Q: What is the target?

A: It is a condensation domain-containing protein from Mucilaginibacter, possibly just one domain of it, and its partner is a 63-residue minibinder.

Q: The target sequence is: MQILRIGKVMWSHDYDLATLGLANEVGALFSFTPPTHHYNGEIILTPKSIVLDGDGYEHIPLDDLEQLYLGFDEFYKRSMVRNNGIFWQPLRLRYRIKDELATIYLIIDHTLFGAKNQMWFNILKQLLAR

The starting binder is: MPSFSFRRIEFIFPASRDSFEEGKEFADRIRRRSPDRNAFRLSKSPSRDADGRRLLRLVLERE

Predicted structure:
């Protein structure tokens, strides 16, 4: 297995976020806690796939990607990150699993000052367009 | 040269002066570097998120 890039990642599925209440949103706004997430581990980019491996596991073939979105939505809201998302945004992937479309939110190499989501978005964009 | 079987993929991100310039450079790179640049089509369009903030949408479609 060839590794093109590796990083630290926190992630959630849309259905994980759908169960959150208002208390979690307020907590993220007023503290230096990590952004909202359900799993954390490593993100591994290979020539054919994205692998998330930690306290959860996901294997995402690049051929199954349908959308990459750098931004907020009805599930991952601006209130779930510090400074209302001025400095960085979650990287949302939509990809096929059999006949269904899965939605997952990534936060890559997060620090107090941001995340590498923009960098990974650009790397994937260039890789997929080859 | 890697080849992917996707039929259509979307890249959506915040619109800014820098991101529009990155979009132009990306489109130019596709035109210059791929001898089979007709293998897929690139299109760009504006969009807005739920808060009304401007987004840029890039769509790659394979024929």
């Amino acid at each position: 297995m060839q590794i093109l890039r590796i990083g630290k990642v926190m992630w959630s599925h849309d259905y994980d976020l759908a169960t959150l209440g208002l208390a979690n949103e307020v907590g993220a706004l007023f503290s230096f806690t990590p952004p909202t997430h359900h799993y954390n581990g490593e993100i591994i980019l290979t020539p054919k796939s994205i692998v998330l491996d930690g306290d959860g596991y996901e294997h995402i073939p690049l051929d199954d990607l349908e959308q990459l979105y750098l931004g907020f939505d009805e599930f991952y809201k601006r209130s779930m990150v510090r400074n209302n998302g001025i400095f960085w945004q979650p990287l949302r992937l939509r990809y096929r699993i059999k006949d269904e479309l899965a939605t997952i939110y990534l936060i890559i190499d997060h620090t107090l000052f941001g995340a590498k989501n923009q960098m990974w978005f650009n790397i994937l964009k260039q890789l997929l367009a080859r | 040269m890697p080849s992917f079987s996707f039929r259509r993929i979307e890249f959506i991100f915040p619109a800014s002066r820098d991101s529009f310039e990155e979009g132009k450079e990306f489109a130019d790179r596709i035109r210059r570097r791929s001898p089979d640049r007709n293998a897929f089509r690139l299109s760009k369009s504006p969009s807005r998120d739920a808060d009304g903030r401007r987004l840029l949408r890039l769509v790659l479609e394979r024929e």

Where do they meet?

A: The site includes a target strand, Glu66 to Leu70, and a helix carrying Phe121, Lys125, Leu128 and Ala129, with Asp63 and Arg78 also involved. The binder's first strand pairs with the target strand through backbone hydrogen bonds, and its first helix lies against the target helix. All structures and binding changes here are computed predictions, unconfirmed by measurement.

Q: Each mutant is compared with its parent, the best design so far. What does the binder mutation Glu22→Asp do?

A: Predicted affinity is about unchanged, so the parent stays. Glu22, in the binder's first helix, only grazes target Asn122, and the shorter aspartate only grazes Lys125. Binder Phe4 also loses its packing against target Leu62, Leu127 and Leu128, with no evident net cost.

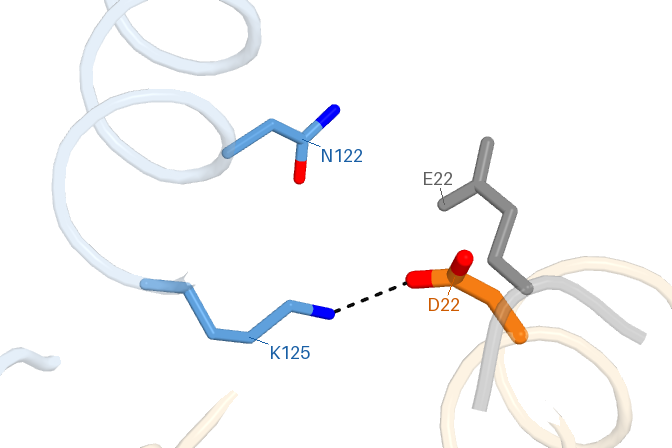
Glu22→Asp near target Asn122 and Lys125, with the old side chain gray, the new one orange and target residues blue. Dashes in these pictures mark polar contacts in a single prediction; a bond that most other predictions lack is treated as absent in the text.

Q: What about Glu10→Phe + Leu55→Phe?

A: The pair is predicted to destabilize the complex greatly. In the parent's first strand, Glu10 pairs its backbone with target Glu66 and Leu68 and hydrogen-bonds to Gln67, while Leu55, in the third strand, rests on target Tyr69. The mutant cannot be placed reliably. A lost polar contact or crowding by either ring could be responsible.

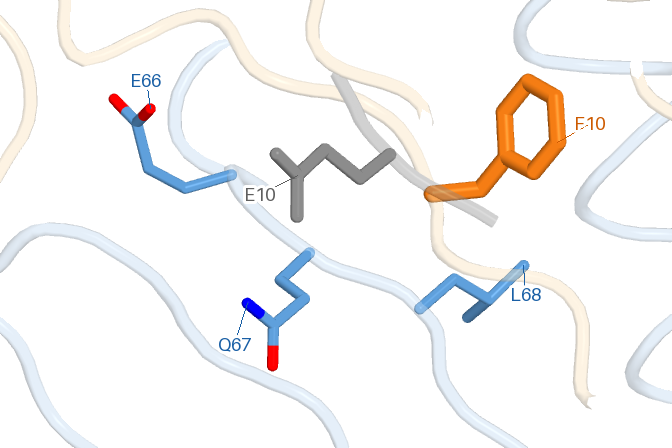
Glu10→Phe with target Glu66, Gln67 and Leu68.

Q: And Phe4→Asn + Leu55→Val?

A: This is a poorer predicted binder. Phe4, in the binder's opening loop, normally lies against target Leu62, Leu127 and Leu128, a greasy patch ill suited to asparagine. Valine may also reach target Tyr69 less well than Leu55 does. The mutant's position is uncertain, so both explanations are inferences.

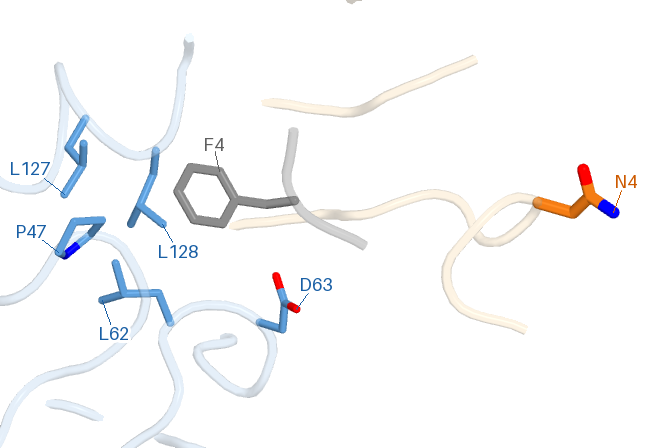
Phe4→Asn, overlaid on the parent's pose, with target Pro47, Leu62, Asp63, Leu127 and Leu128.

Q: How does Glu10→Lys + Arg33→Tyr fare?

A: It is far inferior by the score, with no dependable binding arrangement. Lysine reverses the charge at position 10 and cannot accept a side-chain hydrogen bond from target Gln67. Arg33, in the binder's first helix, only brushes target Arg130 in this parent. That makes position 10 the likelier cause, though neither mutation appears alone.

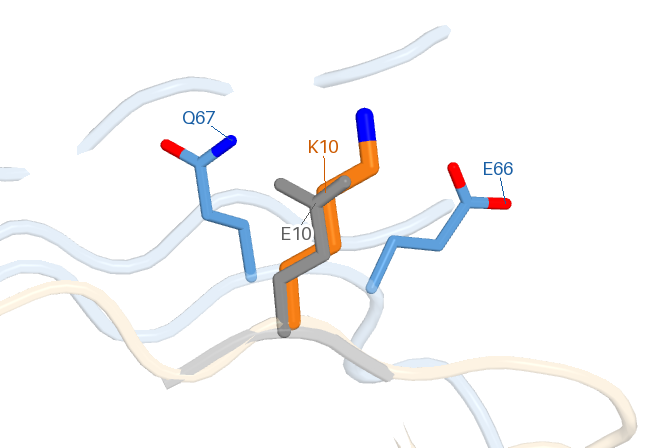
Glu10→Lys beside target Glu66 and Gln67.

Q: What happens with Ile9→Trp?

A: Predicted affinity decreases sharply. Ile9, on the binder's first strand, nestles among target Leu65, Glu66, Leu68 and Leu128. Tryptophan is also hydrophobic, but the mutant has no convincing fit, which suggests that its double ring is too large for the space.

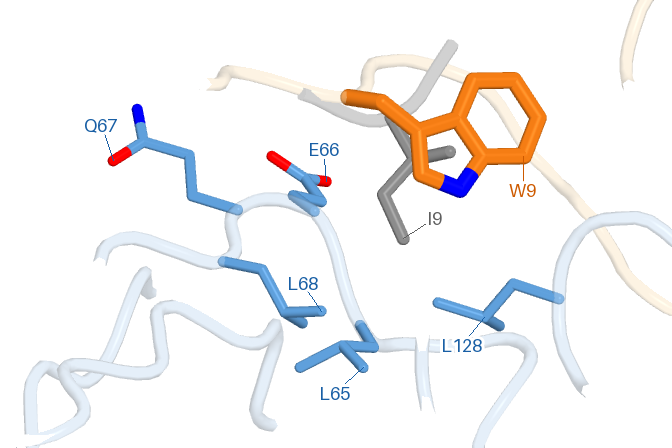
Ile9→Trp among target Leu65, Glu66, Gln67, Leu68 and Leu128.

Q: And Ile9→Asn, at the same position?

A: It is a much poorer predicted binder, again without a reliable placement. Asparagine is small enough, but would put a polar amide among the target's leucines. Together, the two mutants suggest that this position needs both moderate size and a nonpolar surface.

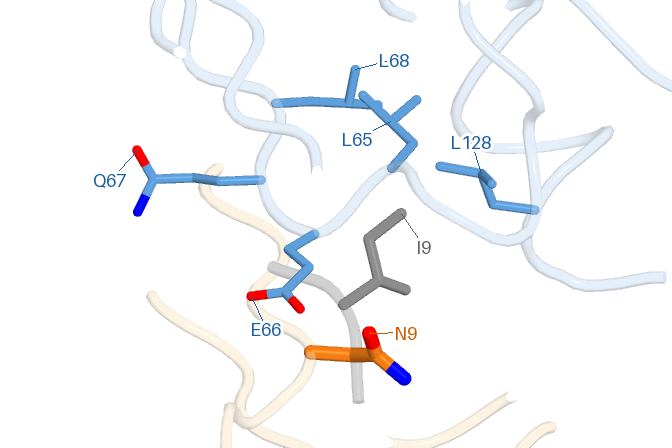
Ile9→Asn among target Leu65, Glu66, Gln67, Leu68 and Leu128.

Q: What does Arg53→Tyr do?

A: It is predicted to stabilize the complex, and this mutant becomes the parent. Arg53, in the binder's third strand, lies against target Arg78, bringing positive charges together. Tyrosine keeps that packing and adds a hydrogen bond to target Asn84. Relief of the repulsion and the new bond plausibly both help.

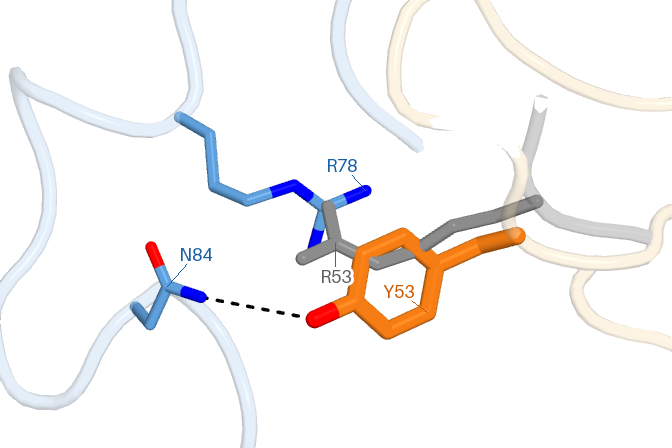
Arg53→Tyr with target Arg78 and Asn84.

Q: On that parent, what about Leu55→Trp?

A: Predicted affinity decreases greatly. Leu55 sits against target Tyr69, whereas the tryptophan mutant has no trustworthy docking arrangement. The large ring probably crowds this spot. That would fit the earlier phenylalanine result too, although that mutant carries a second mutation.

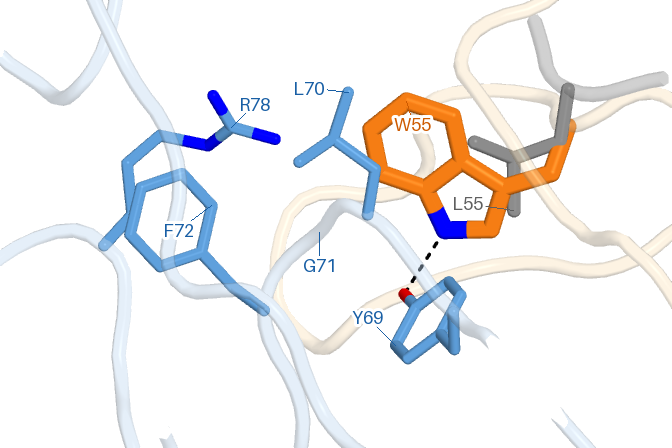
Leu55→Trp with target Tyr69, Leu70, Gly71, Phe72 and Arg78.

Q: How does Phe11→Glu + Phe13→Trp compare?

A: It is far inferior by the score, and its binding geometry is unresolved. In the parent's first strand, Phe11 fits among target Leu68, Phe121, Lys125 and Leu128, and Phe13 touches Phe121. Burying a charge in place of Phe11 is probably costly, but extra bulk at position 13 may contribute.

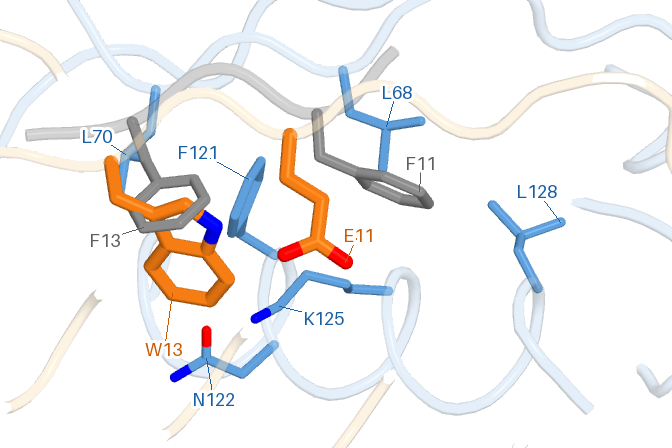
Phe11→Glu + Phe13→Trp, overlaid on the parent's pose, with target Leu68, Leu70, Phe121, Asn122, Lys125 and Leu128.

Q: What comes of Phe6→Trp?

A: The mutant is about level by the score and is not kept. Phe6, in the binder's opening loop, leans on target Leu128, while tryptophan hydrogen-bonds to that residue's backbone. One interaction seems to substitute for the other.

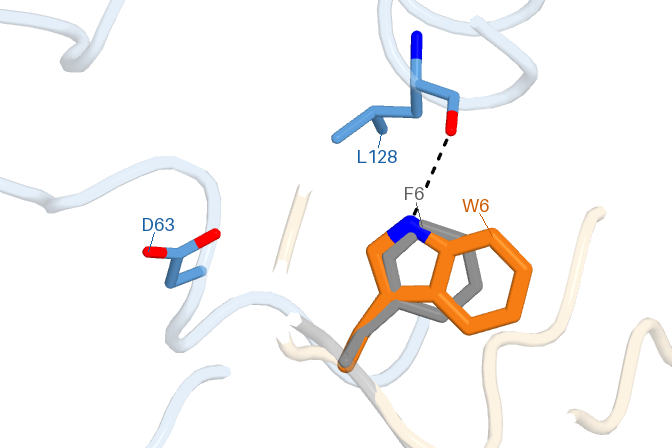
Phe6→Trp near target Asp63 and Leu128.

Q: And Phe13→Tyr + Leu60→Glu?

A: These are predicted to destabilize the complex severely, leaving no clear binding mode. In the parent, Phe13 meets target Phe121, and Leu60, in the third strand, meets target Ala129. A carboxylate is a poor partner for alanine's methyl group, which may explain the loss, but the tyrosine's share is unknown.

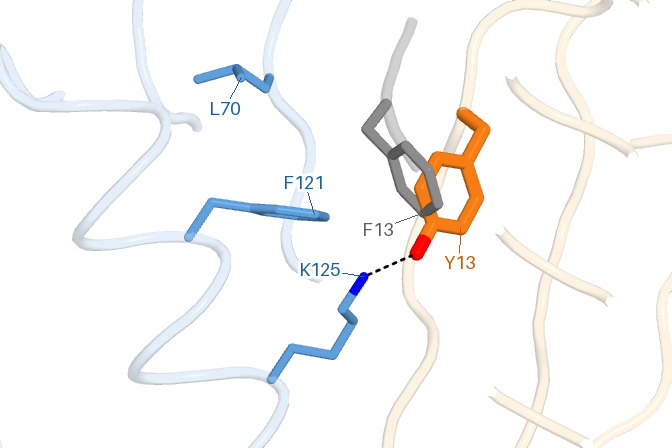
Phe13→Tyr with target Leu70, Phe121 and Lys125.

Q: What about Phe13→Glu + Asp28→Glu?

A: Predicted affinity increases, and both mutations pass into the new parent. Glu13 retains the contact with target Phe121, adds packing against Leu70, hydrogen-bonds to Gln118 and forms a salt bridge with Lys125. It seems to suit the border of a hydrophobic patch, where its carbon chain can pack while its tip finds polar partners. Position 28, in the binder's first helix, has no lasting target contact with either residue. The contacts thus point toward Glu13, but the two effects are not separated.

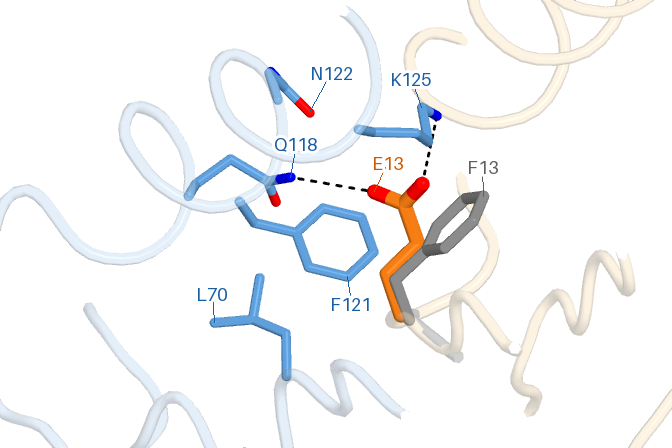
Phe13→Glu with target Leu70, Gln118, Phe121, Asn122 and Lys125.

Q: How does Ala50→Pro fare?

A: Predicted affinity stays much the same, so alanine remains. Ala50 sits in a binder loop without consistently touching the target. Proline does reach target Asp73, but the added contact brings no clear benefit.

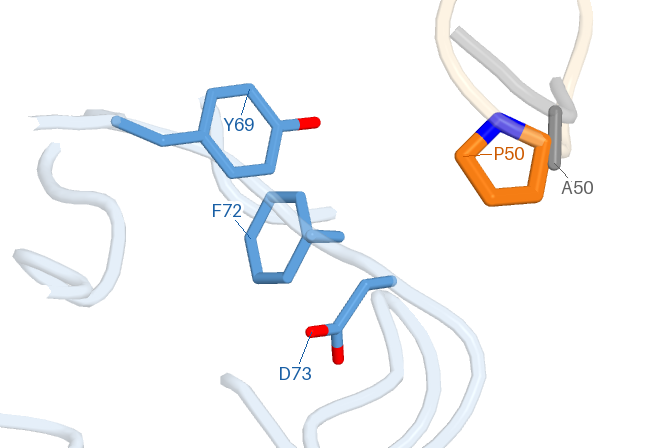
Ala50→Pro near target Tyr69, Phe72 and Asp73.

Q: What does Ser5→Arg do?

A: It gives a better predicted binder, which becomes the parent. Ser5, in the opening loop, hydrogen-bonds through its backbone to target Asp63. Arginine preserves that bond and also packs against the aspartate. Their opposite charges may help, although no salt bridge is predicted.

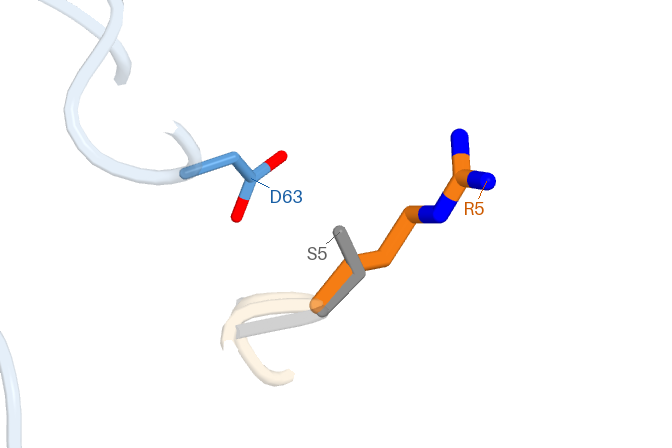
Ser5→Arg beside target Asp63.

Q: And Ser19→Thr + Pro35→Ala?

A: The mutant is inferior by the score. Position 19 is in the binder's first helix and position 35 in a loop, and neither holds a target contact before or after. The contacts do not explain the loss; an effect on the binder's own fold is possible.

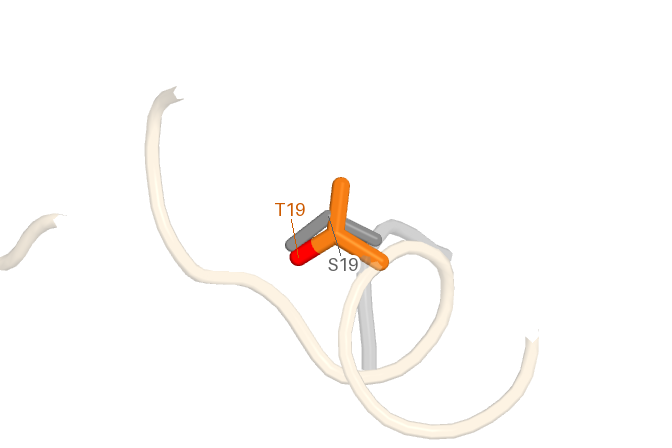
Ser19→Thr, with no target residue close enough to draw.

Q: What happens with Arg54→Pro?

A: Predicted affinity decreases. Neither residue consistently touches the target, but position 54 lies in the binder's third strand between Tyr53 and Leu55, which both do. Proline lacks a backbone amide hydrogen and restricts the chain's shape, so it may distort the strand that positions them.

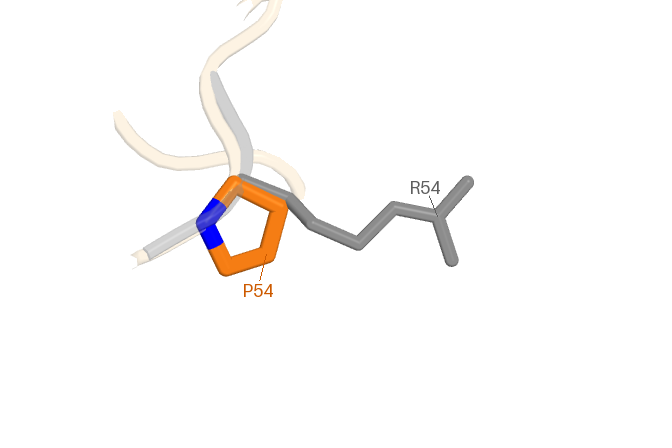
Arg54→Pro, with no target residue near enough to show.

Q: How does Phe11→Ala + Tyr53→Arg compare?

A: It is a far poorer predicted binder. Ala11 still touches target Phe121 and Lys125 but no longer reaches Leu68 or Leu128. Arg53 gives up the hydrogen bond to target Asn84 and again puts a positive charge beside Arg78.

Other contacts shift as well. Binder Ile9 trades target Leu65 and Leu68 for Leu128, and binder Glu10 stops packing against Gln67. Binder Leu58 now meets target Lys125, and binder Arg62 hydrogen-bonds to the Leu128 backbone. Undoing the earlier gain at position 53 probably costs something, and the space left by the Phe11 ring probably adds to it.

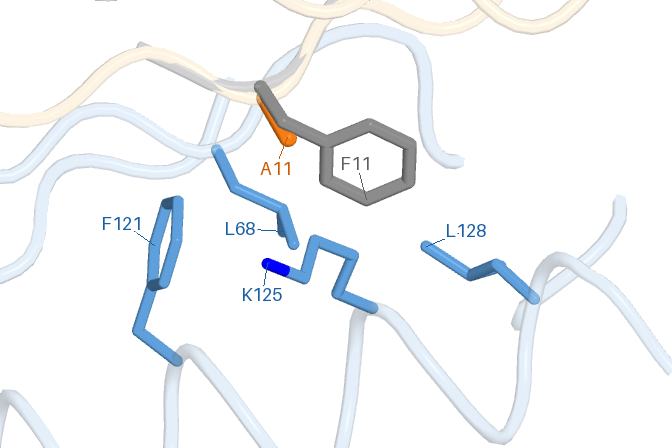
Phe11→Ala with target Leu68, Phe121, Lys125 and Leu128.

Q: What about Phe20→Ile?

A: The predicted stability of the complex is essentially unchanged, and the parent stays. Neither side chain at this position in the binder's first helix keeps contact with the target, and the hydrophobic swap appears tolerated.

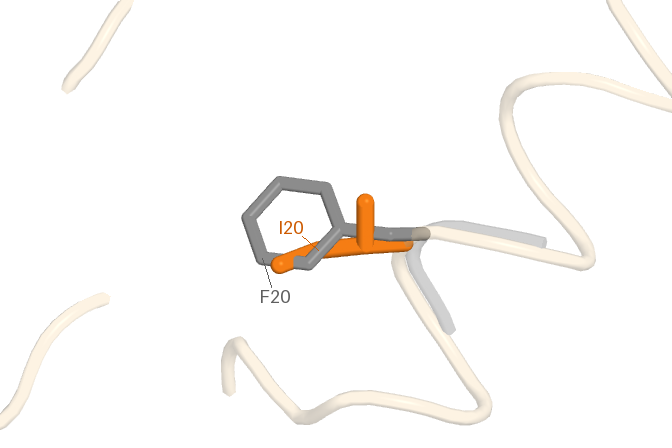
Phe20→Ile, with no target residue within drawing range.

Q: And Leu60→Tyr?

A: It is predicted to destabilize the complex. Tyrosine touches target Ala129 just as leucine does, but binder Arg33 loses the hydrogen bonds it makes in this parent to the backbone of target Ala129 and Arg130. The larger ring may disturb the local fit.

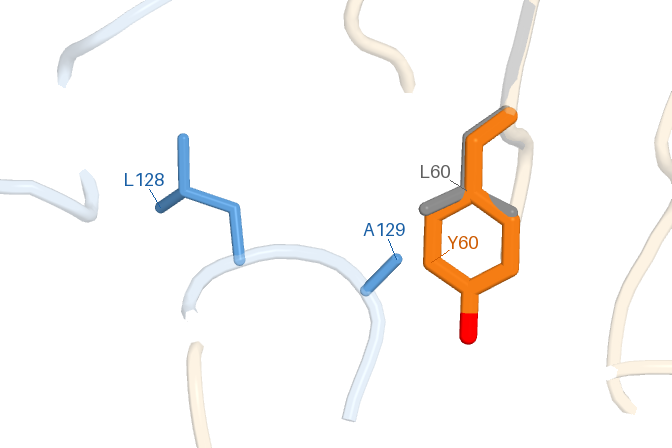
Leu60→Tyr beside target Leu128 and Ala129.

Q: Which design is best overall?

A: It carries Ser5→Arg + Phe13→Glu + Asp28→Glu + Arg53→Tyr. It is far superior to the start by the score, and its interface is predicted with confidence.

Its sequence is: MPSFRFRRIEFIEPASRDSFEEGKEFAERIRRRSPDRNAFRLSKSPSRDADGYRLLRLVLERE

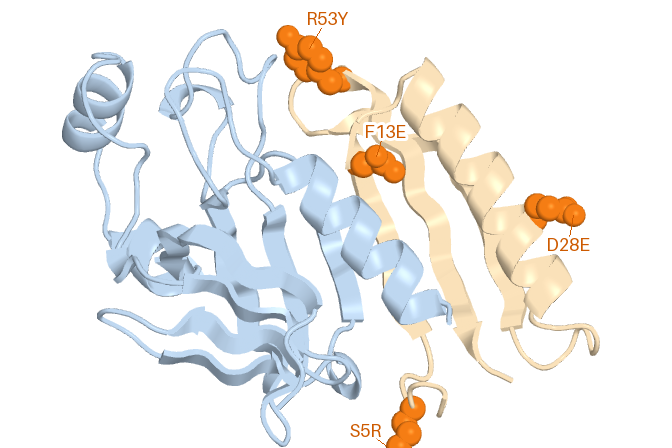
The whole final complex, with the target pale blue, the binder pale orange and side chains that differ from the start as orange spheres.

Q: What does this target want from a binder?

A: The predictions favor a binder strand whose backbone, at positions 10 and 12, pairs with target Glu66, Leu68 and Leu70. Around it they favor closely fitted hydrophobic side chains: isoleucine at 9, phenylalanine at 11, and leucines at 55 and 60 against target Tyr69 and Ala129. Binder Phe4 covers a leucine patch, and Glu10 bonds to target Gln67. The evidence for positions 4, 10 and 11 comes only from paired mutations.

At the edges, the predictions favor complementary polar groups. These are arginine at 5 beside target Asp63, tyrosine at 53 by Arg78 and Asn84, and probably glutamate at 13 near Gln118 and Lys125. Binder Asp49 and Asp51 form salt bridges with target Arg78, though no mutant tests them.

They disfavor large rings at 9, 55 and 60, a polar side chain at 9, a positive charge facing target Arg78, and proline at 54 in the supporting strand. Shrinking or charging the side chain at 11 also appears unfavorable.